# A nanobody against the helical surface of VapC AF_1683

A phenylalanine near the N-terminus, with a tyrosine next to it, is the landmark of this mostly helical site on VapC ribonuclease AF_1683 from Archaeoglobus fulgidus.

Target sequence: MAALIDTGIFFGFYSLKDVHHMDSVAIVVHAVEGKWGRLFVTNHILDETLTLLKYKKLPADKFLEGFVESGVLNIIYTDDEVERKALEVFKARVYEKGFSYTDAISEVVAEELKLKLISYDSRFSLPTIGRDYWKSLDESERKRISAILREKGIDG

Starting nanobody: QLQLVESGGGLVQAGGSLRLSCTASGSAYAMGWFRQGPGKEREFVAVIAVEGGNTYYVDSVKGRFTISRDNAKNTLYLQMNSLKSEDTAVYYCAALVLDRFFIVYWGKGTRVTVSS

Every structure and change in binding here comes from prediction, not experiment. Numbering is sequential along each chain and follows no antibody scheme. Each candidate is made from the working design, the best so far, and compared with it.

## The binder's three loops

The first candidate changes S to D at position 27 in CDR1 and E to D at position 51 in CDR2. The starting nanobody has no reliable placement on the target, so its contacts are unknown. Predicted affinity is about the same, and the start remains the working design. Adding one acid and shortening another leaves the placement unresolved.

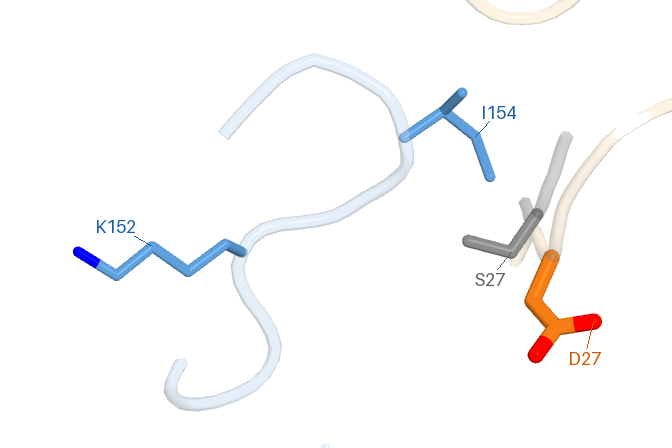
S to D at position 27 near target K152 and I154, with the old side chain gray, the new one orange and target residues blue. The close-ups each come from a single predicted structure, whose polar contacts are dashed; the text follows the consensus of the predictions, so the two can differ.

Next come A to Y at position 49 in CDR2 and L to Q at position 98 in CDR3. The candidate scores below the start. Added bulk or lost hydrophobic surface could be responsible, but the model is too uncertain to say.

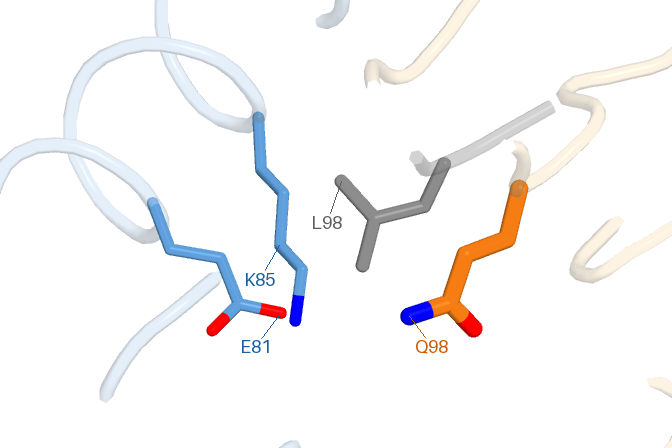
L to Q at position 98, with the old binder laid onto the new pose and target E81 and K85 drawn.

Within CDR3, a candidate combines L to I at position 98, F to Y at position 101 and F to L at position 102. It scores about level with the start and is not kept. It does have a defined placement: binder I98 rests on target F13 and V29, binder Y101 on target Y14, P59 and K62, and binder L102 on target F13, G66 and F67.

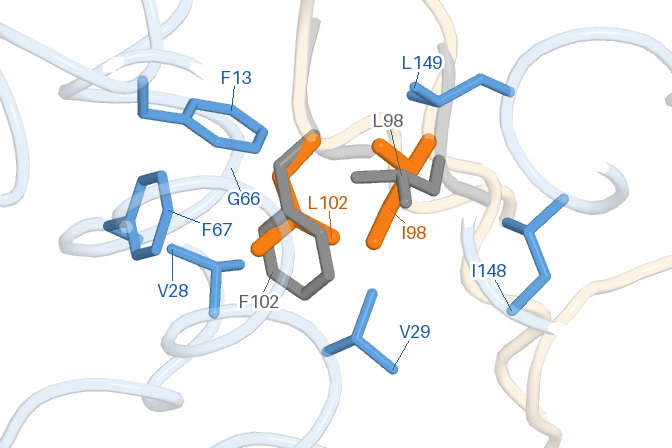
F to L at position 102 and L to I at position 98, among target F13, V29, G66 and F67.

Y to H at position 56, at the end of CDR2, is paired with D to Y at position 99. This is expected to be a weaker binder than the start. There are no dependable contacts to explain why.

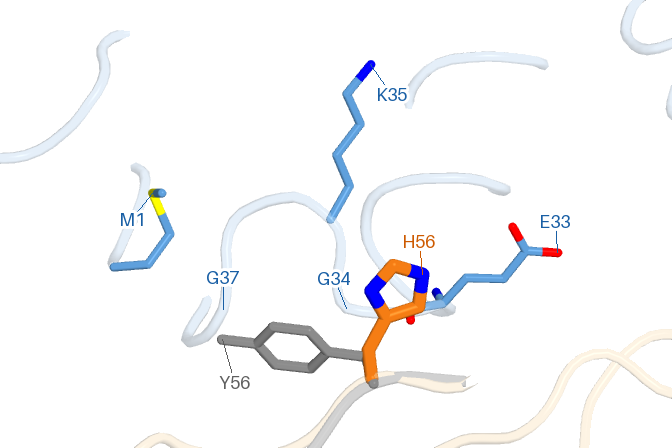
Y to H at position 56, with target M1, E33, G34, K35 and G37.

Another candidate takes S to Q at position 27, F to Y at position 101 and F to S at position 102. Predicted affinity is lower. The placement is uncertain, though serine plausibly leaves too little nonpolar surface at 102.

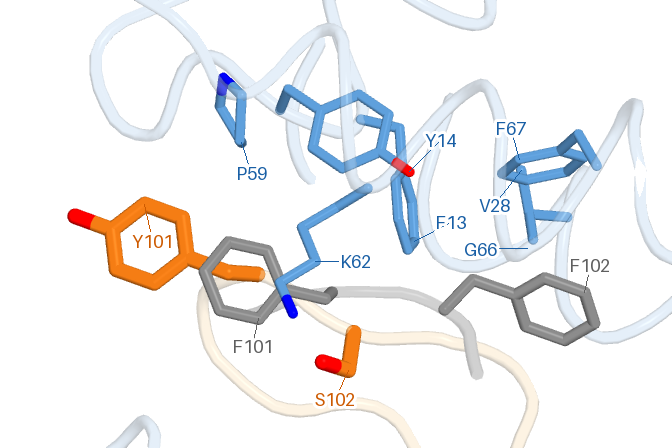
F to S at position 102 and F to Y at position 101, near target F13, Y14, K62 and F67.

Y to F at position 29 in CDR1 now joins L to I at position 98 and F to L at position 102. The candidate scores far above the start and becomes the working design. Binder F29 lies against target V29, V32, E33 and I148. Binder I98 and L102 both meet target F13, with L102 also reaching V32 and F67.

The earlier candidate with I98 and L102 merely tied, which points to position 29, where dropping a hydroxyl may ease burial. That candidate also carried Y101, however, so the comparison is imperfect.

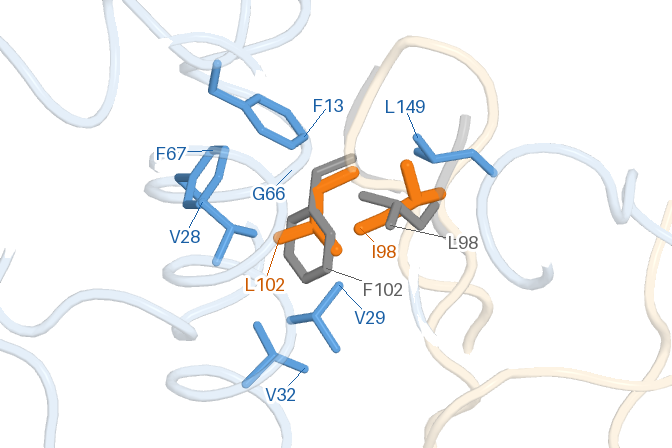
F to L at position 102 and L to I at position 98, beside target F13, V29, V32 and F67.

## Around target F13 and Y14

Binder L102 sits on target F13, V32 and F67, binder V47 grazes target V32, E33 and G34, and binder S27 has no consistent partner. With S to R at position 27, V to Q at position 47 and L to N at position 102, predicted affinity is far lower. The defined placement disappears. A polar amide facing aromatic rings is a likely cost, although the other substitutions may contribute.

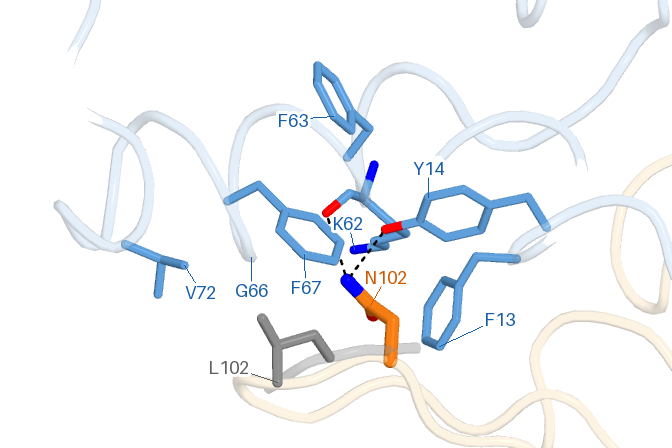
L to N at position 102, with target F13, Y14, G66, F67 and V72.

I to L at position 98 and L to Y at position 102 alter both binder side chains resting on target F13. The pair scores below the working design. Both keep that contact, with L98 adding target I148 and Y102 adding G66. Binder S27 hydrogen-bonds to the target's tail, while binder V104 leaves target S70. The tyrosine may be bulky enough to shift the loop.

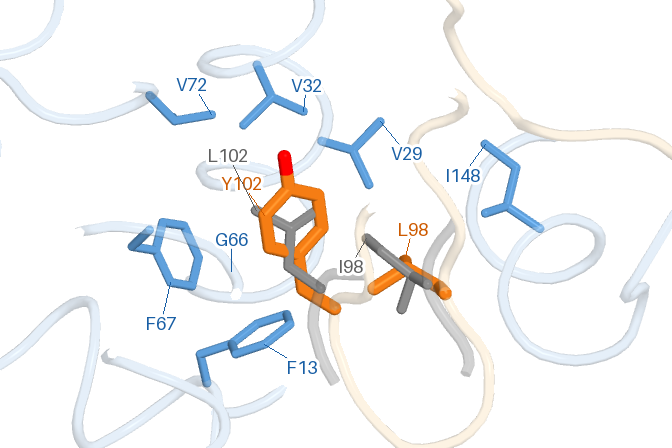
L to Y at position 102 and I to L at position 98, near target F13, V32, F67 and I148.

Binder R100 hydrogen-bonds to the backbone of target Y14 and leans on L16, while binder F101 covers target Y14, P59 and K62. The substitutions are R to G at position 100 and F to Y at position 101. The result is expected to be a stronger binder, and both carry forward.

G100 only brushes Y14, and Y101 keeps the same partners. Binder I98 gains target I148 as L102 loses V32. Glycine may let the loop settle more comfortably, but neither substitution is tested alone.

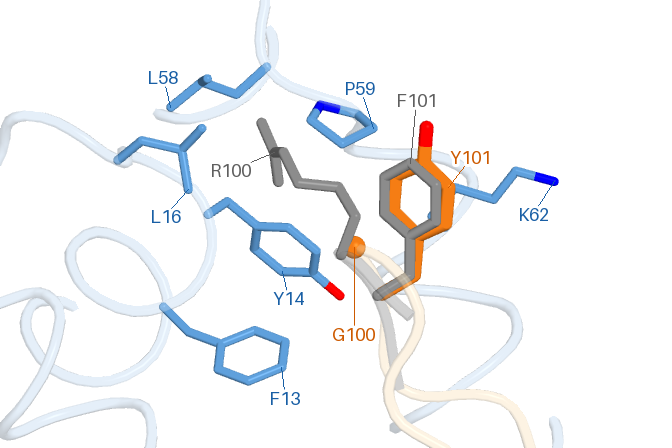
F to Y at position 101 and R to G at position 100, with target Y14, L16, P59 and K62.

## The target's C-terminal end and the V32 helix

D to N at position 99 removes the charge from a binder residue with no regular target contact. Predicted affinity is lower. N99 touches target I154 and the binder's N-terminus forms backbone hydrogen bonds with target D155 and G156, but binder L102 loses target F13. The aspartate may help position CDR3, and contacts with the tail apparently do not compensate.

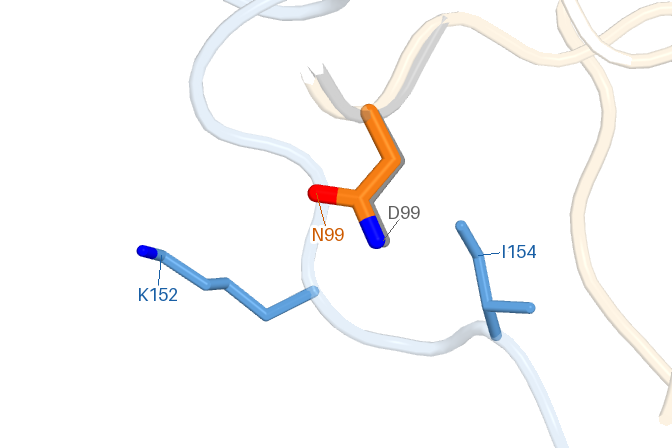
D to N at position 99, beside target K152 and I154.

The next candidate has Y to G at position 56, V to T at position 97 and L to I at position 102. Beforehand, Y56 lies over target G34 and G37, V97 skims G153, and L102 meets F13 and F67. It scores far below the working design.

G56 hardly reaches target G34, T97 meets K152, and I102 keeps F67 but trades F13 for V28, V32 and G66. Contacts with target P59 and S70 also go. Losing the ring at 56 and the hold on F13 could both matter.

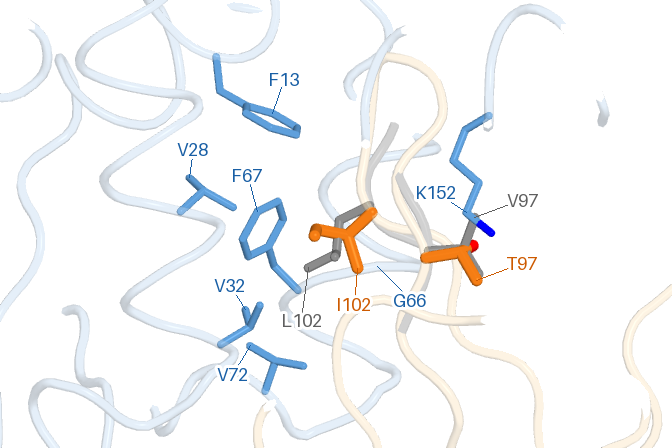
L to I at position 102 and V to T at position 97, with target F13, V32, F67 and K152.

Binder A49 touches target E33, whereas binder N54 and D99 lack steady partners. Combining A to E at position 49, N to S at position 54 and D to R at position 99 gives what is expected to be a weaker binder. R99 hydrogen-bonds to the backbone of target I148, E151 and K152, but E49 puts a negative charge beside E33. That repulsion, the loss of D99, or both may outweigh the new bonds.

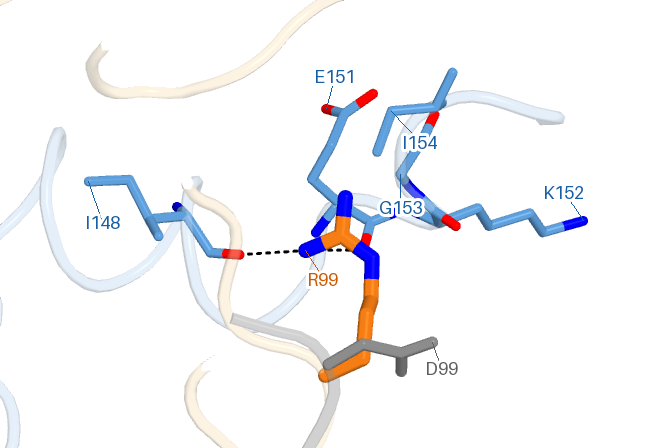
D to R at position 99, with target I148, E151, K152, G153 and I154.

E to A at position 51, I to Y at position 98 and Y to E at position 101 come together. The old residues touch, respectively, target R144, the F13 and I148 pair, and the patch of Y14, P59 and K62. Predicted affinity is far lower, and the nanobody can no longer be placed reliably. Crowding at 98 is one possibility, alongside the loss of an acid near R144 and a ring near Y14.

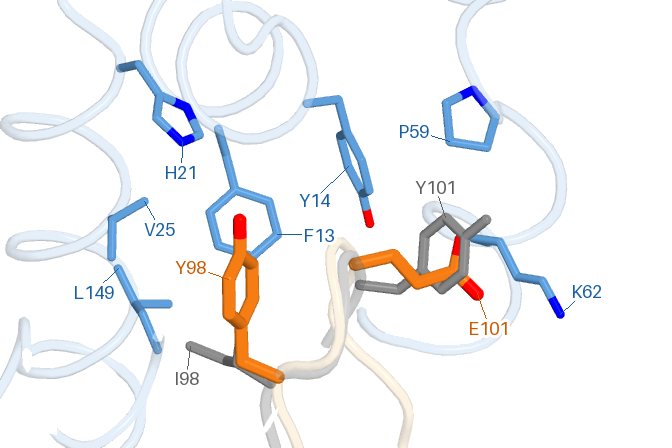
I to Y at position 98 and Y to E at position 101, among target F13, Y14, P59 and K62.

At the base of CDR3, L to F at position 96 enlarges a side chain that contacts target V32. The candidate scores far above the working design and replaces it. F96 keeps V32 and extends to target V72, while binder L102 regains V32 and binder D99 meets target K152. This gain belongs to a single substitution, probably because the ring fills nonpolar space between the valines that leucine cannot span.

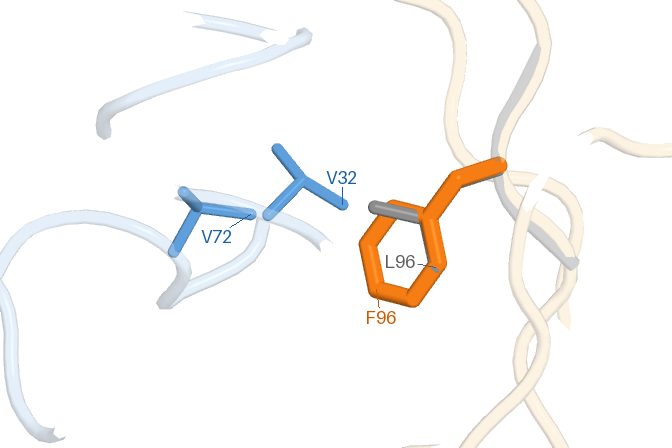
L to F at position 96, with target V32 and V72.

## The hydrophobic patch and its glycine rim

Y to K at position 56 and L to F at position 102 replace the ring over target G34 and G37 and the leucine on target F13, V32 and F67. The candidate is expected to bind more weakly. K56 retains only G34. F102 adds target V28, G66 and V72, but binder Y101 loses target Y14. The larger residue may displace its neighbour, and lysine may cover the glycines poorly.

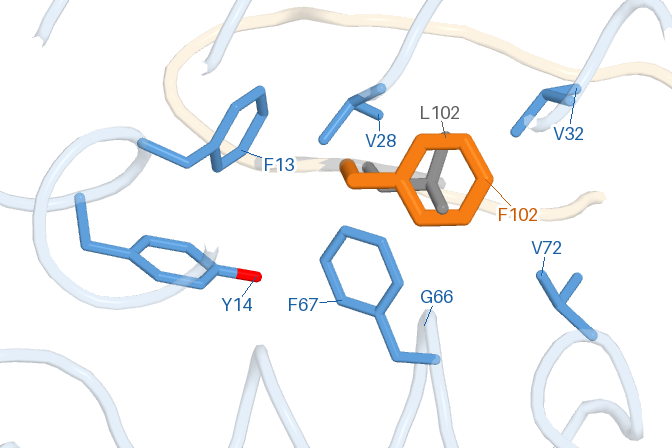
L to F at position 102, among target F13, Y14, V28, V32, F67 and V72.

Binder Y101, on target Y14, P59 and K62, is varied with that same leucine: Y to D at position 101 and L to M at position 102. Predicted affinity is essentially unchanged, so the working design stays. D101 touches only K62, while M102 keeps leucine's partners and adds target G66 and V72. Flexible methionine and an acid near lysine may each be acceptable, or their effects may cancel.

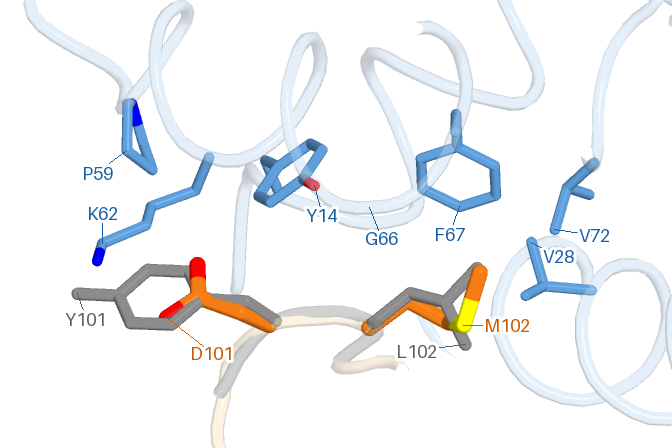
L to M at position 102 and Y to D at position 101, with target Y14, K62, G66, F67 and V72.

I to L at position 98, on its own, moves the branch point of a side chain touching target F13 and I148. It scores about level, and isoleucine is retained. L98 has the same partners, while binder D99 leaves target K152 for a salt bridge with R150, close to the like-charged E151. Either isomer seems to fit, which suggests that Y102 was the liability when paired with L98 earlier.

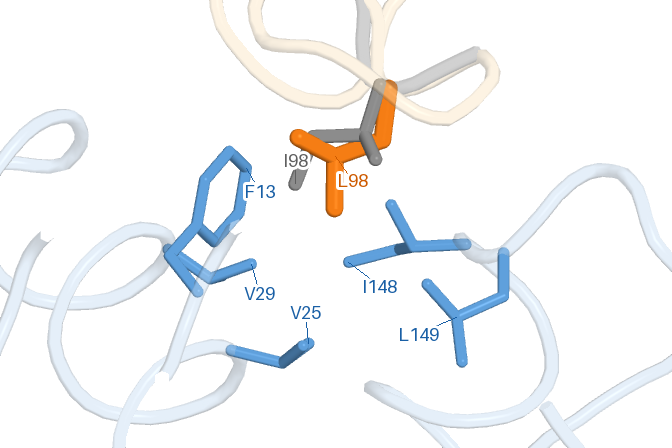
I to L at position 98, near target F13, V25, V29, I148 and L149.

A to N at position 49, Y to L at position 56 and G to T at position 100 alter the binder's contacts with target E33, with G34 and G37, and, faintly, with Y14. This candidate scores below the working design. N49 hydrogen-bonds to E33, L56 keeps the glycines, T100 grazes F13 and Y14, and binder I98 moves from target I148 to L149. These contacts do not clearly explain the drop.

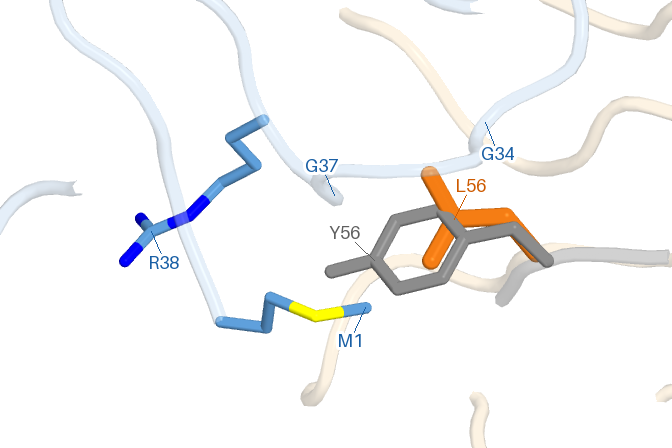
Y to L at position 56, beside target M1, G34, G37 and R38.

## The whole interface

The best design overall is the candidate that introduces F96, which also carries F29, I98, G100, Y101 and L102. It scores far above the start, and its interface is modelled with confidence.

Its sequence: QLQLVESGGGLVQAGGSLRLSCTASGSAFAMGWFRQGPGKEREFVAVIAVEGGNTYYVDSVKGRFTISRDNAKNTLYLQMNSLKSEDTAVYYCAAFVIDGYLIVYWGKGTRVTVSS

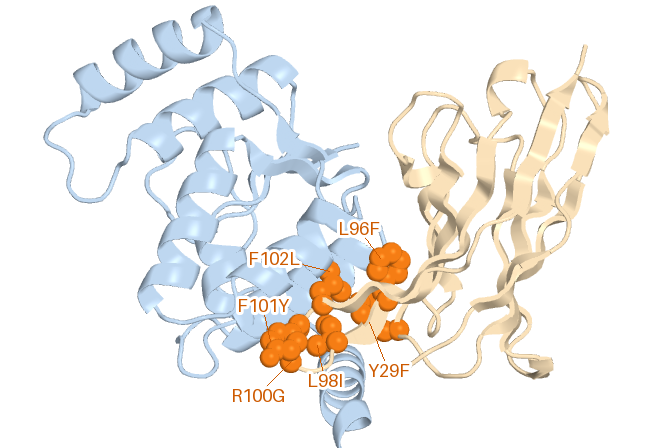
The final complex, with the target pale blue, the binder pale orange and side chains that differ from the start as orange spheres.

The predictions favor well-sized hydrophobic side chains against target F13, V29, V32, F67, V72 and I148. On the binder, phenylalanine at 96 has the clearest support. It is accompanied by phenylalanine at 29, isoleucine or leucine at 98, and leucine or possibly methionine at 102.

Around that centre, the predictions favor binder D99 and the pairing of G100 with Y101, although aspartate at 101 is tolerated alongside M102. Binder Y56 covers target G34 and G37, and every candidate replacing it scores lower, always with other substitutions present. Binder A49 and E51 meet target E33 and R144 respectively, binder F34 rests on target G71, and binder V104 and W106 lie against target S70.

The predictions disfavor replacing D99. On the less direct evidence of combined substitutions, they also disfavor polar, aromatic or beta-branched residues at 102, tyrosine or glutamine at 98, and an acid facing target E33. Extra hydrogen bonds to the target's tail never accompany a higher predicted affinity here, so the fit of the hydrophobic patch looks like the better guide.